The target is an archaeal cyclophilin TM1367-like domain-containing protein.

Target sequence: MMKIKIKVKDFEVEGELYEDVAPKTVSAIAKALPIKGIVNRWGDEIYFETDVVVDEEENSKKFVELGDITYWIPGRAICIFFGKTPISDDKIRPASAVNVIGKVKDWEKFKDVWDGKQLKYLKNDIFSNFYLND

Starting minibinder: MSPFQQFLVRIRELRKQGASKEELARVIKQFRDENGKPLGAKKLQAYIEDQGAEAADHFIDAYFAQ

Here is the predicted structure of the unmutated complex.
């Protein structure tokens, strides 16, 4: 698993990316780190467009769980779920199938994140602090 | 009303007028928000492709109810 930090203006949370079940998606994201984006809110989901291109489904699911980090192929977007989307019933439903690629800790902190907030994905590597500079 | 909200109202009207999935797709493809971004409309399109044209009504109703 690859550890990451997700930095929002008011807080940071840690997450992990699943290199084993989503190797191509995670590799592409890792090569593009740090990734910056402007948040869009859709129910208890935030998402933002990236320059990361993956056209292959990996660990693809139509329903997700609290704290899931996902890559949404149609939008080239990273999506983070911390509750139900507007189209959810008893399960958390993305707009369409997503590559489930990781998990955030403390997903409740995203409930106060709204449109326009800047979000950064940073590599979380305690043993090589200078690696975060790149 | 935001550009995306105006767009959703337009899609609802087209649905009421009997617009096909293909007609909706053409309108959705053209949308851009105030920052030039199509991403919200791509969510609607993806939902319609997955669940059918009737899903547009659900998507729009849910969007305005939140």
């Amino acid at each position: 698993m690859m550890k990451i930090k997700i930095k929002v203006k008011d807080f940071e949370v840690e997450g992990e990316l699943y290199e084993d079940v989503a190797p191509k998606t995670v590799s592409a994201i890792a090569k593009a780190l740090p990734i910056k984006g402007i948040v869009n809110r859709w129910g208890d989901e935030i998402y933002f467009e990236t320059d990361v291109v993956v056209d292959e489904e990996e660990n693809s699911k139509k329903f997700v769980e609290l704290g899931d980090i996902t890559y949404w192929i149609p939008g080239r977007a990273i999506c983070i779920f911390f509750g139900k989307t507007p189209i959810s019933d008893d399960k958390i439903r993305p707009a369409s199938a997503v590559n489930v690629i990781g998990k955030v800790k403390d997903w409740e902190k995203f409930k106060d994140v709204w449109d326009g907030k800047q979000l950064k994905y940073l590599k979380n590597d305690i043993f090589s602090n200078f690696y975060l500079n790149d | 009303m935001s550009p995306f909200q105006q767009f959703l109202v337009r899609i609802r009207e087209l649905r009421k007028q009997g617009a096909s999935k293909e007609e909706l797709a053409r309108v959705i493809k053209q949308f851009r928000d105030e920052n030039g971004k199509p991403l919200g409309a791509k969510k609607l399109q993806a939902y319609i492709e997955d669940q059918g044209a009737e899903a547009a009504d659900h998507f729009i109703d849910a969007y305005f109810a939140q």

Every structure and binding outcome here is a computed prediction, with no measurement behind it.

## Design 1: Leu39→Ala

Binder Leu39, in helix 3, rests against the target's Tyr47, Trp72 and Gly75. Cutting it back to alanine is predicted to weaken binding relative to the starting design, the running best. No reliable pose emerges, probably because a methyl group cannot cover this aromatic patch.

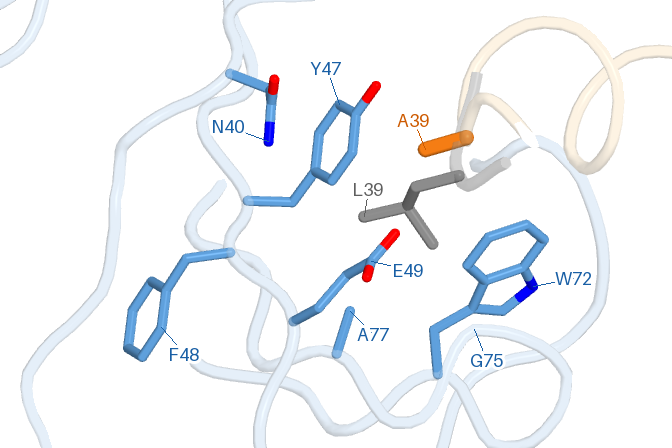
Leu39→Ala, with the old side chain gray, the new one orange, and target residues including Tyr47, Trp72 and Gly75 blue. Here and below, any dashes link polar atoms that lie close in one sampled model; the discussion ignores those that don't recur across predictions.

## Design 2: Leu39→Ile/His58→Asp/Ala62→Ser

Leu39 changes along with two helix 4 residues, His58 and Ala62, which touch target Ile87 and Pro86 respectively. Predicted affinity falls, and the binder's placement is uncertain. Isoleucine's branching may fit poorly, or the polar replacements may suit their nonpolar neighbours less well.

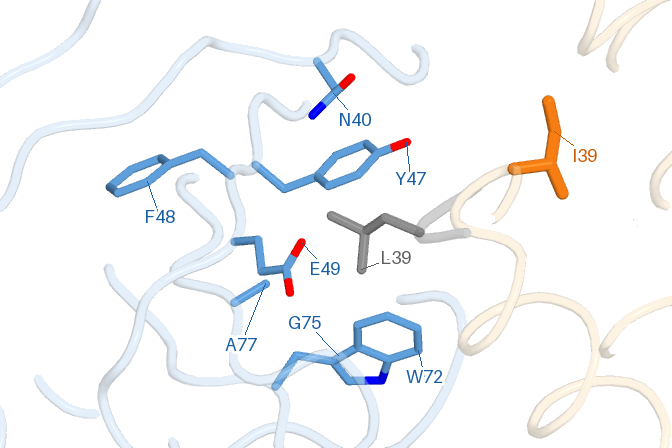
Leu39→Ile, overlaid on the earlier pose, near target Tyr47, Trp72 and Gly75.

## Design 3: Lys43→Leu

In helix 3, binder Lys43 lies against target Trp42, Tyr47, Trp72 and Ala95 and forms a salt bridge with target Glu45. The leucine variant is a poorer predicted binder, with no dependable pose. Lysine likely does two jobs here, laying its hydrocarbon stem against the rings and carrying a charge to the glutamate. Leucine offers only the hydrocarbon.

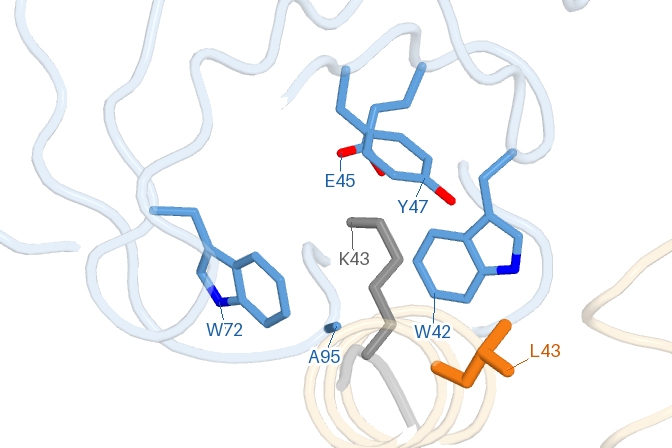
Lys43→Leu, superposed on the earlier pose, among target Trp42, Glu45, Tyr47 and Trp72.

## Design 4: Lys42→Leu

The adjacent binder residue, Lys42, leans on target Trp72. With leucine there, computed binding is essentially unchanged, and the mutation is not kept. Leu42 also touches Trp72, suggesting that this contact needs an aliphatic chain more than a charge.

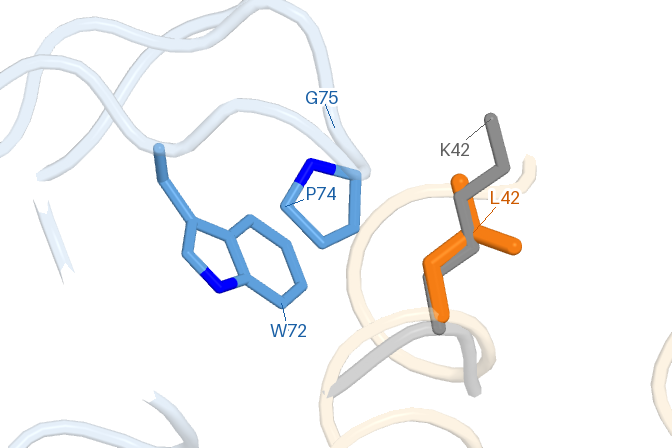
Lys42→Leu beside target Trp72, Pro74 and Gly75.

## Design 5: Lys42→Phe/Lys43→Pro

Both binder lysines contact target Trp72, and Lys43 also supplies the salt bridge to Glu45. Replacing them is predicted to weaken binding, and no trustworthy complex results. Proline removes that charge pair and may distort helix 3, though the effect of phenylalanine cannot be separated out.

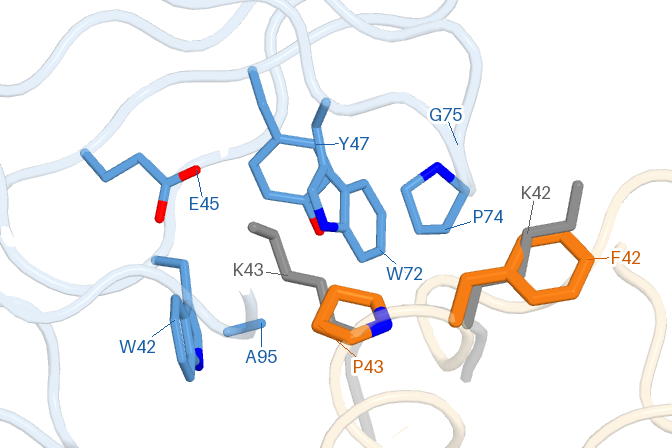
Lys42→Phe/Lys43→Pro, placed on the earlier pose, with target Trp42, Glu45, Trp72 and Pro74.

## Design 6: Leu39→Ile/Phe59→Glu/Ala62→Lys

Binder Leu39 sits on the aromatic patch, while Phe59 and Ala62 in helix 4 meet target Trp42 and Pro86 respectively. Computed binding goes down, leaving the pose unresolved. Putting charges against nonpolar surface is a plausible cause, but isoleucine may contribute.

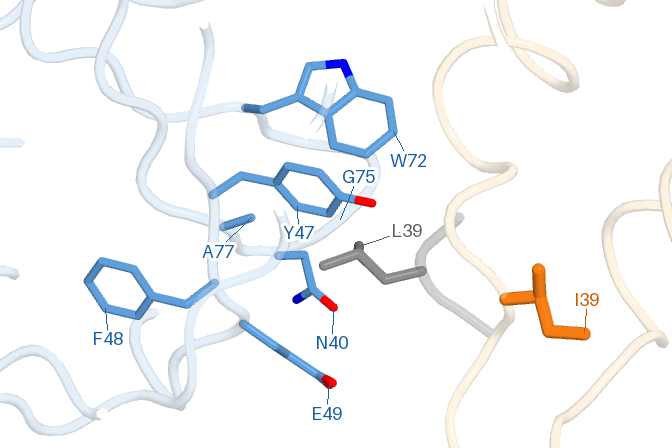
Leu39→Ile, mapped onto the earlier pose, facing target Tyr47, Trp72 and Gly75.

## Design 7: Asp50→Gln/Phe59→Met

Asp50, in binder helix 3, forms a salt bridge with target Lys62, and Phe59 touches target Trp42. This pair of mutations gives a poorer predicted binder whose contacts cannot be assigned. Glutamine lacks the negative charge and methionine the flat ring, and either loss could matter.

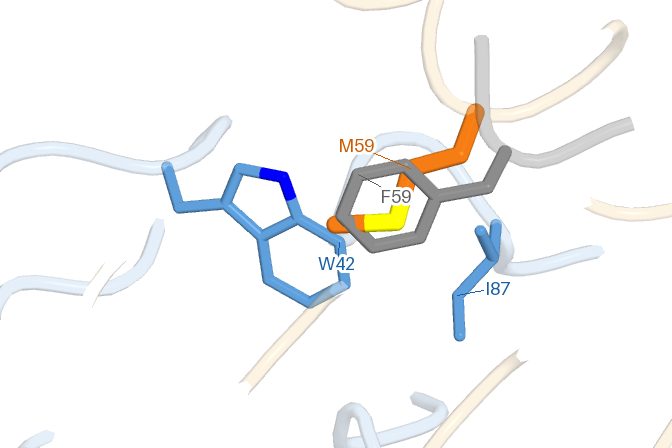
Phe59→Met next to target Trp42 and Ile87.

## Design 8: Phe59→Leu/Tyr63→Ala

Phe59 and Tyr63 both reach from binder helix 4 to target Trp42. Predicted affinity falls when they are replaced together. No convincing pose is found, but the smaller side chains probably leave the tryptophan less well covered.

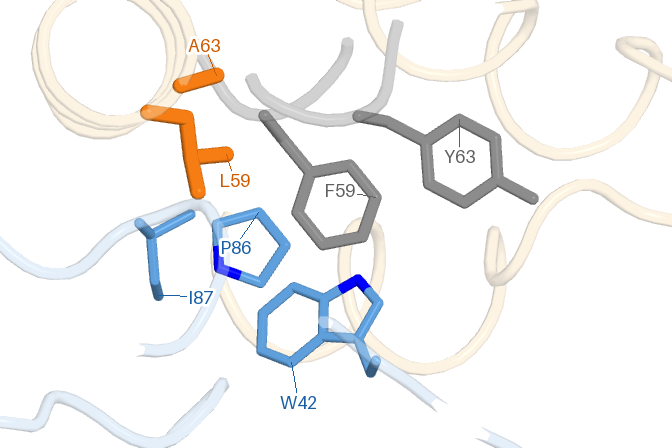
Phe59→Leu/Tyr63→Ala with target Trp42, Pro86 and Ile87.

## Design 9: Lys37→Pro

From the binder loop before helix 3, Lys37 pairs with target Glu49. Proline here is predicted to weaken binding, and the docking becomes uncertain. The cost could come from the missing salt bridge or from proline's restriction of the loop backbone.

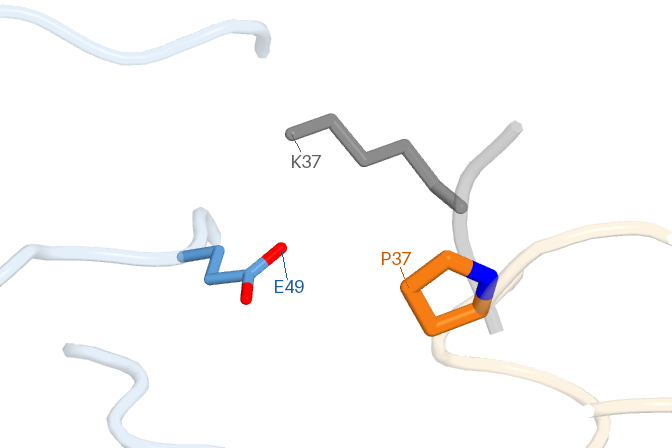
Lys37→Pro opposite target Glu49.

## Design 10: Leu39→Tyr/Tyr47→Thr/Ala62→Phe

The binder's own Tyr47, in helix 3, contacts target Ile87, while Leu39 meets the aromatic patch and Ala62 meets target Pro86. Computed binding goes down, so the starting design remains the running best. With no credible pose, the cause is open: the new rings may crowd their sites, or threonine may fall short of Ile87.

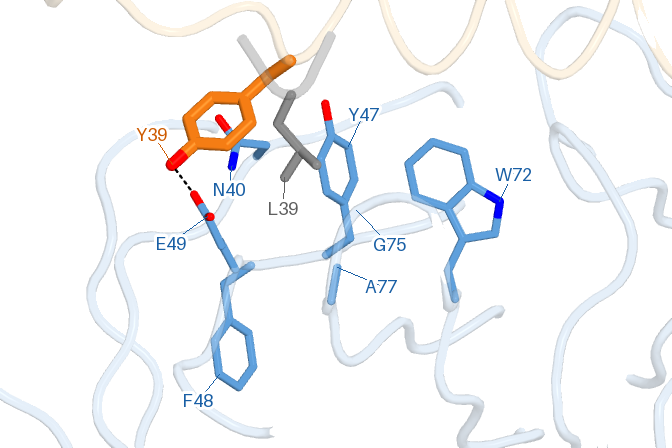
Leu39→Tyr near target Tyr47, Glu49, Trp72 and Gly75.

## Design 11: Arg32→Tyr

Arg32 lies in binder helix 2 and has no consistent contact with the target. Predicted affinity rises sharply with tyrosine, and this design becomes the running best.

Tyr32 makes no stable target contact either, and binder Gln66 loses its hydrogen bond to the backbone of target Gly43. The contacts therefore do not explain the gain. One possibility is that tyrosine steadies the binder's fold and so helps position the binding helices.

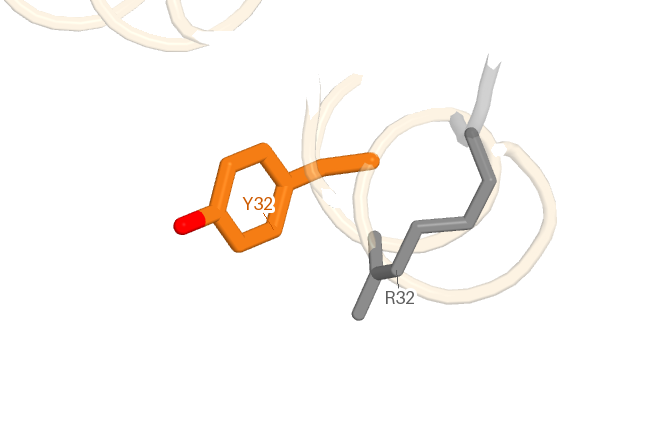
Arg32→Tyr, with the old binder overlaid on the new pose and no target residue close enough to draw.

## Design 12: Lys42→Met

In the new running best, binder Lys42 touches target Trp72 and Pro74 and hydrogen-bonds to the Pro74 backbone. Methionine makes a poorer predicted binder, so lysine stays. Met42 retains only the Trp72 contact. It cannot donate the hydrogen bond, and losing hold of Pro74 likely accounts for the drop.

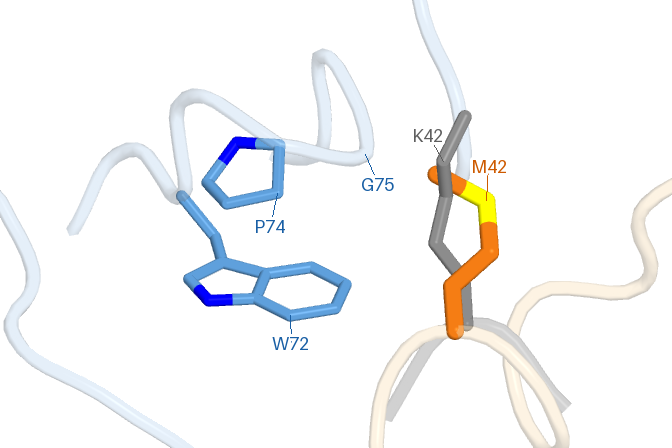
Lys42→Met alongside target Trp72, Pro74 and Gly75.

## Design 13: Gln45→Leu/Ile48→Met/His58→Phe

Binder Gln45 and Ile48, in helix 3, have no lasting target contacts, whereas His58 rests on target Ile87. Computed binding goes down steeply, with no reliable pose, and the mutations are dropped. Phenylalanine may fit badly at Ile87, or the other changes may disturb the binder's internal packing.

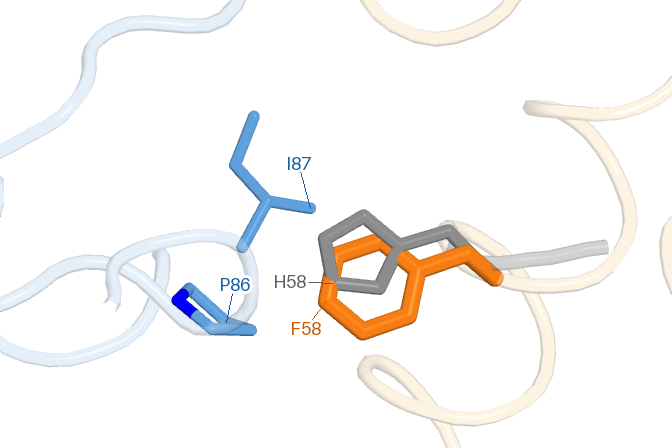
His58→Phe beside target Pro86 and Ile87.

## Design 14: Gly40→Leu/Lys42→Met

Gly40, in binder helix 3, only grazes target Tyr47, while Lys42 engages target Trp72 and Pro74. Together the mutations are predicted to strengthen binding, and both join Tyr32 in the running best.

Leu40 now lies against target Trp42, and Met42 reaches both Trp72 and Pro74, without the hydrogen bond. Since Lys42→Met alone lowers predicted affinity, the gain points to Leu40, at least alongside methionine. Leucine probably buries more of the tryptophan and may also stabilize the helix better than glycine.

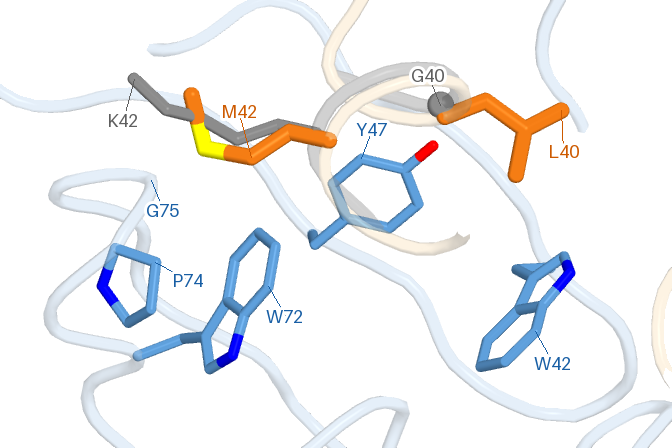
Gly40→Leu/Lys42→Met with target Trp42, Tyr47, Trp72 and Pro74.

## Design 15: Phe7→Leu/Gln45→His

Neither Phe7, in binder helix 1, nor Gln45 regularly touches the target. Predicted affinity holds about level, and the running best is unchanged. The replacements also stay out of steady contact, which fits a neutral result.

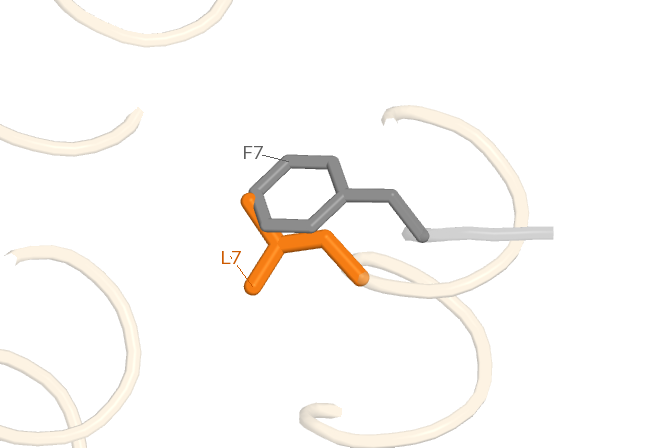
Phe7→Leu, with no target residue near enough to show.

## Design 16: Lys21→Glu/Ala25→Lys/Gln45→His

Lys21 and Ala25 sit in binder helix 2 and, like Gln45, make no persistent target contact. The combination is a better predicted binder, and all three mutations are kept.

None of the new residues settles against the target, so the contacts offer no explanation. Glu21 and Lys25 are about one helical turn apart and could stabilize helix 2 through a salt bridge, but no variant isolates any of these mutations.

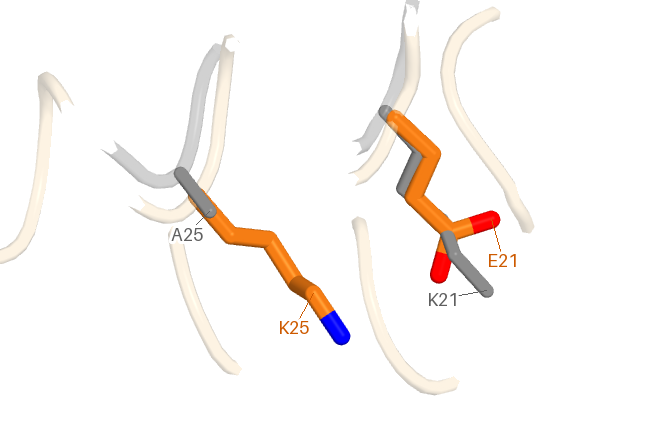
Lys21→Glu/Ala25→Lys, too far from the target for any of its residues to appear.

## The final design

Design 16 is the best overall and a far better predicted binder than the start. It carries Lys21→Glu/Ala25→Lys/Arg32→Tyr/Gly40→Leu/Lys42→Met/Gln45→His, and its interface is modelled with confidence.

Final sequence: MSPFQQFLVRIRELRKQGASEEELKRVIKQFYDENGKPLLAMKLHAYIEDQGAEAADHFIDAYFAQ

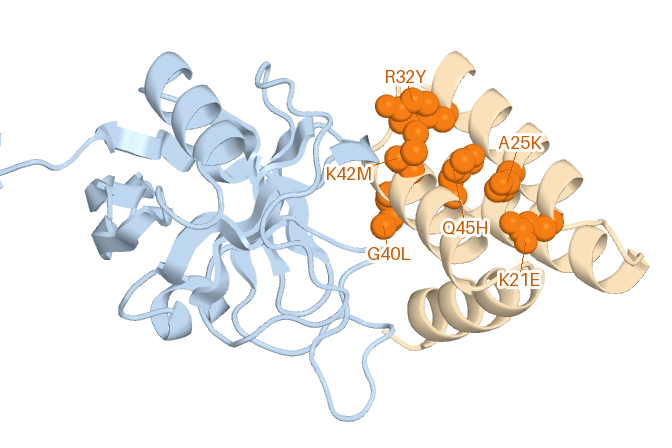
The final complex, with the target pale blue, the binder pale orange, and side chains that differ from the start as orange spheres.

## What this target wants from a binder

The predictions favor a helix that covers target Trp42, Tyr47 and Trp72 with aliphatic side chains. Binder Lys43 is central, combining a long stem for those rings with a positive tip for target Glu45. Leucine is preferred at position 39, where it ends up against target Tyr47, Glu49 and Gly75, and at position 40, against target Trp42. Position 42 appears to need a long chain reaching target Trp72 and Pro74. Methionine is favored there only with Leu40, and Leu40 with Lys42 remains untested.

Around this core, the favored design pairs binder Asp50 with target Lys62 and sets aromatic Phe59 on target Trp42. The rings of binder Tyr47 and His58 cover target Ile87, with Tyr47 also reaching target Arg93, while small Ala62 and terminal Gln66 meet target Pro86. Support for these preferences is looser, because Gln66 is never mutated and the others change only in combinations.

The predictions argue against shrinking Leu39 to alanine, trading Lys43 for leucine, or placing proline at binder position 37. Less directly, they discourage stripping rings from helix 4 or adding charges to its contact face. They also reward changes away from the interface, most clearly Tyr32 in helix 2, so the supporting scaffold deserves attention alongside the residues that touch the target.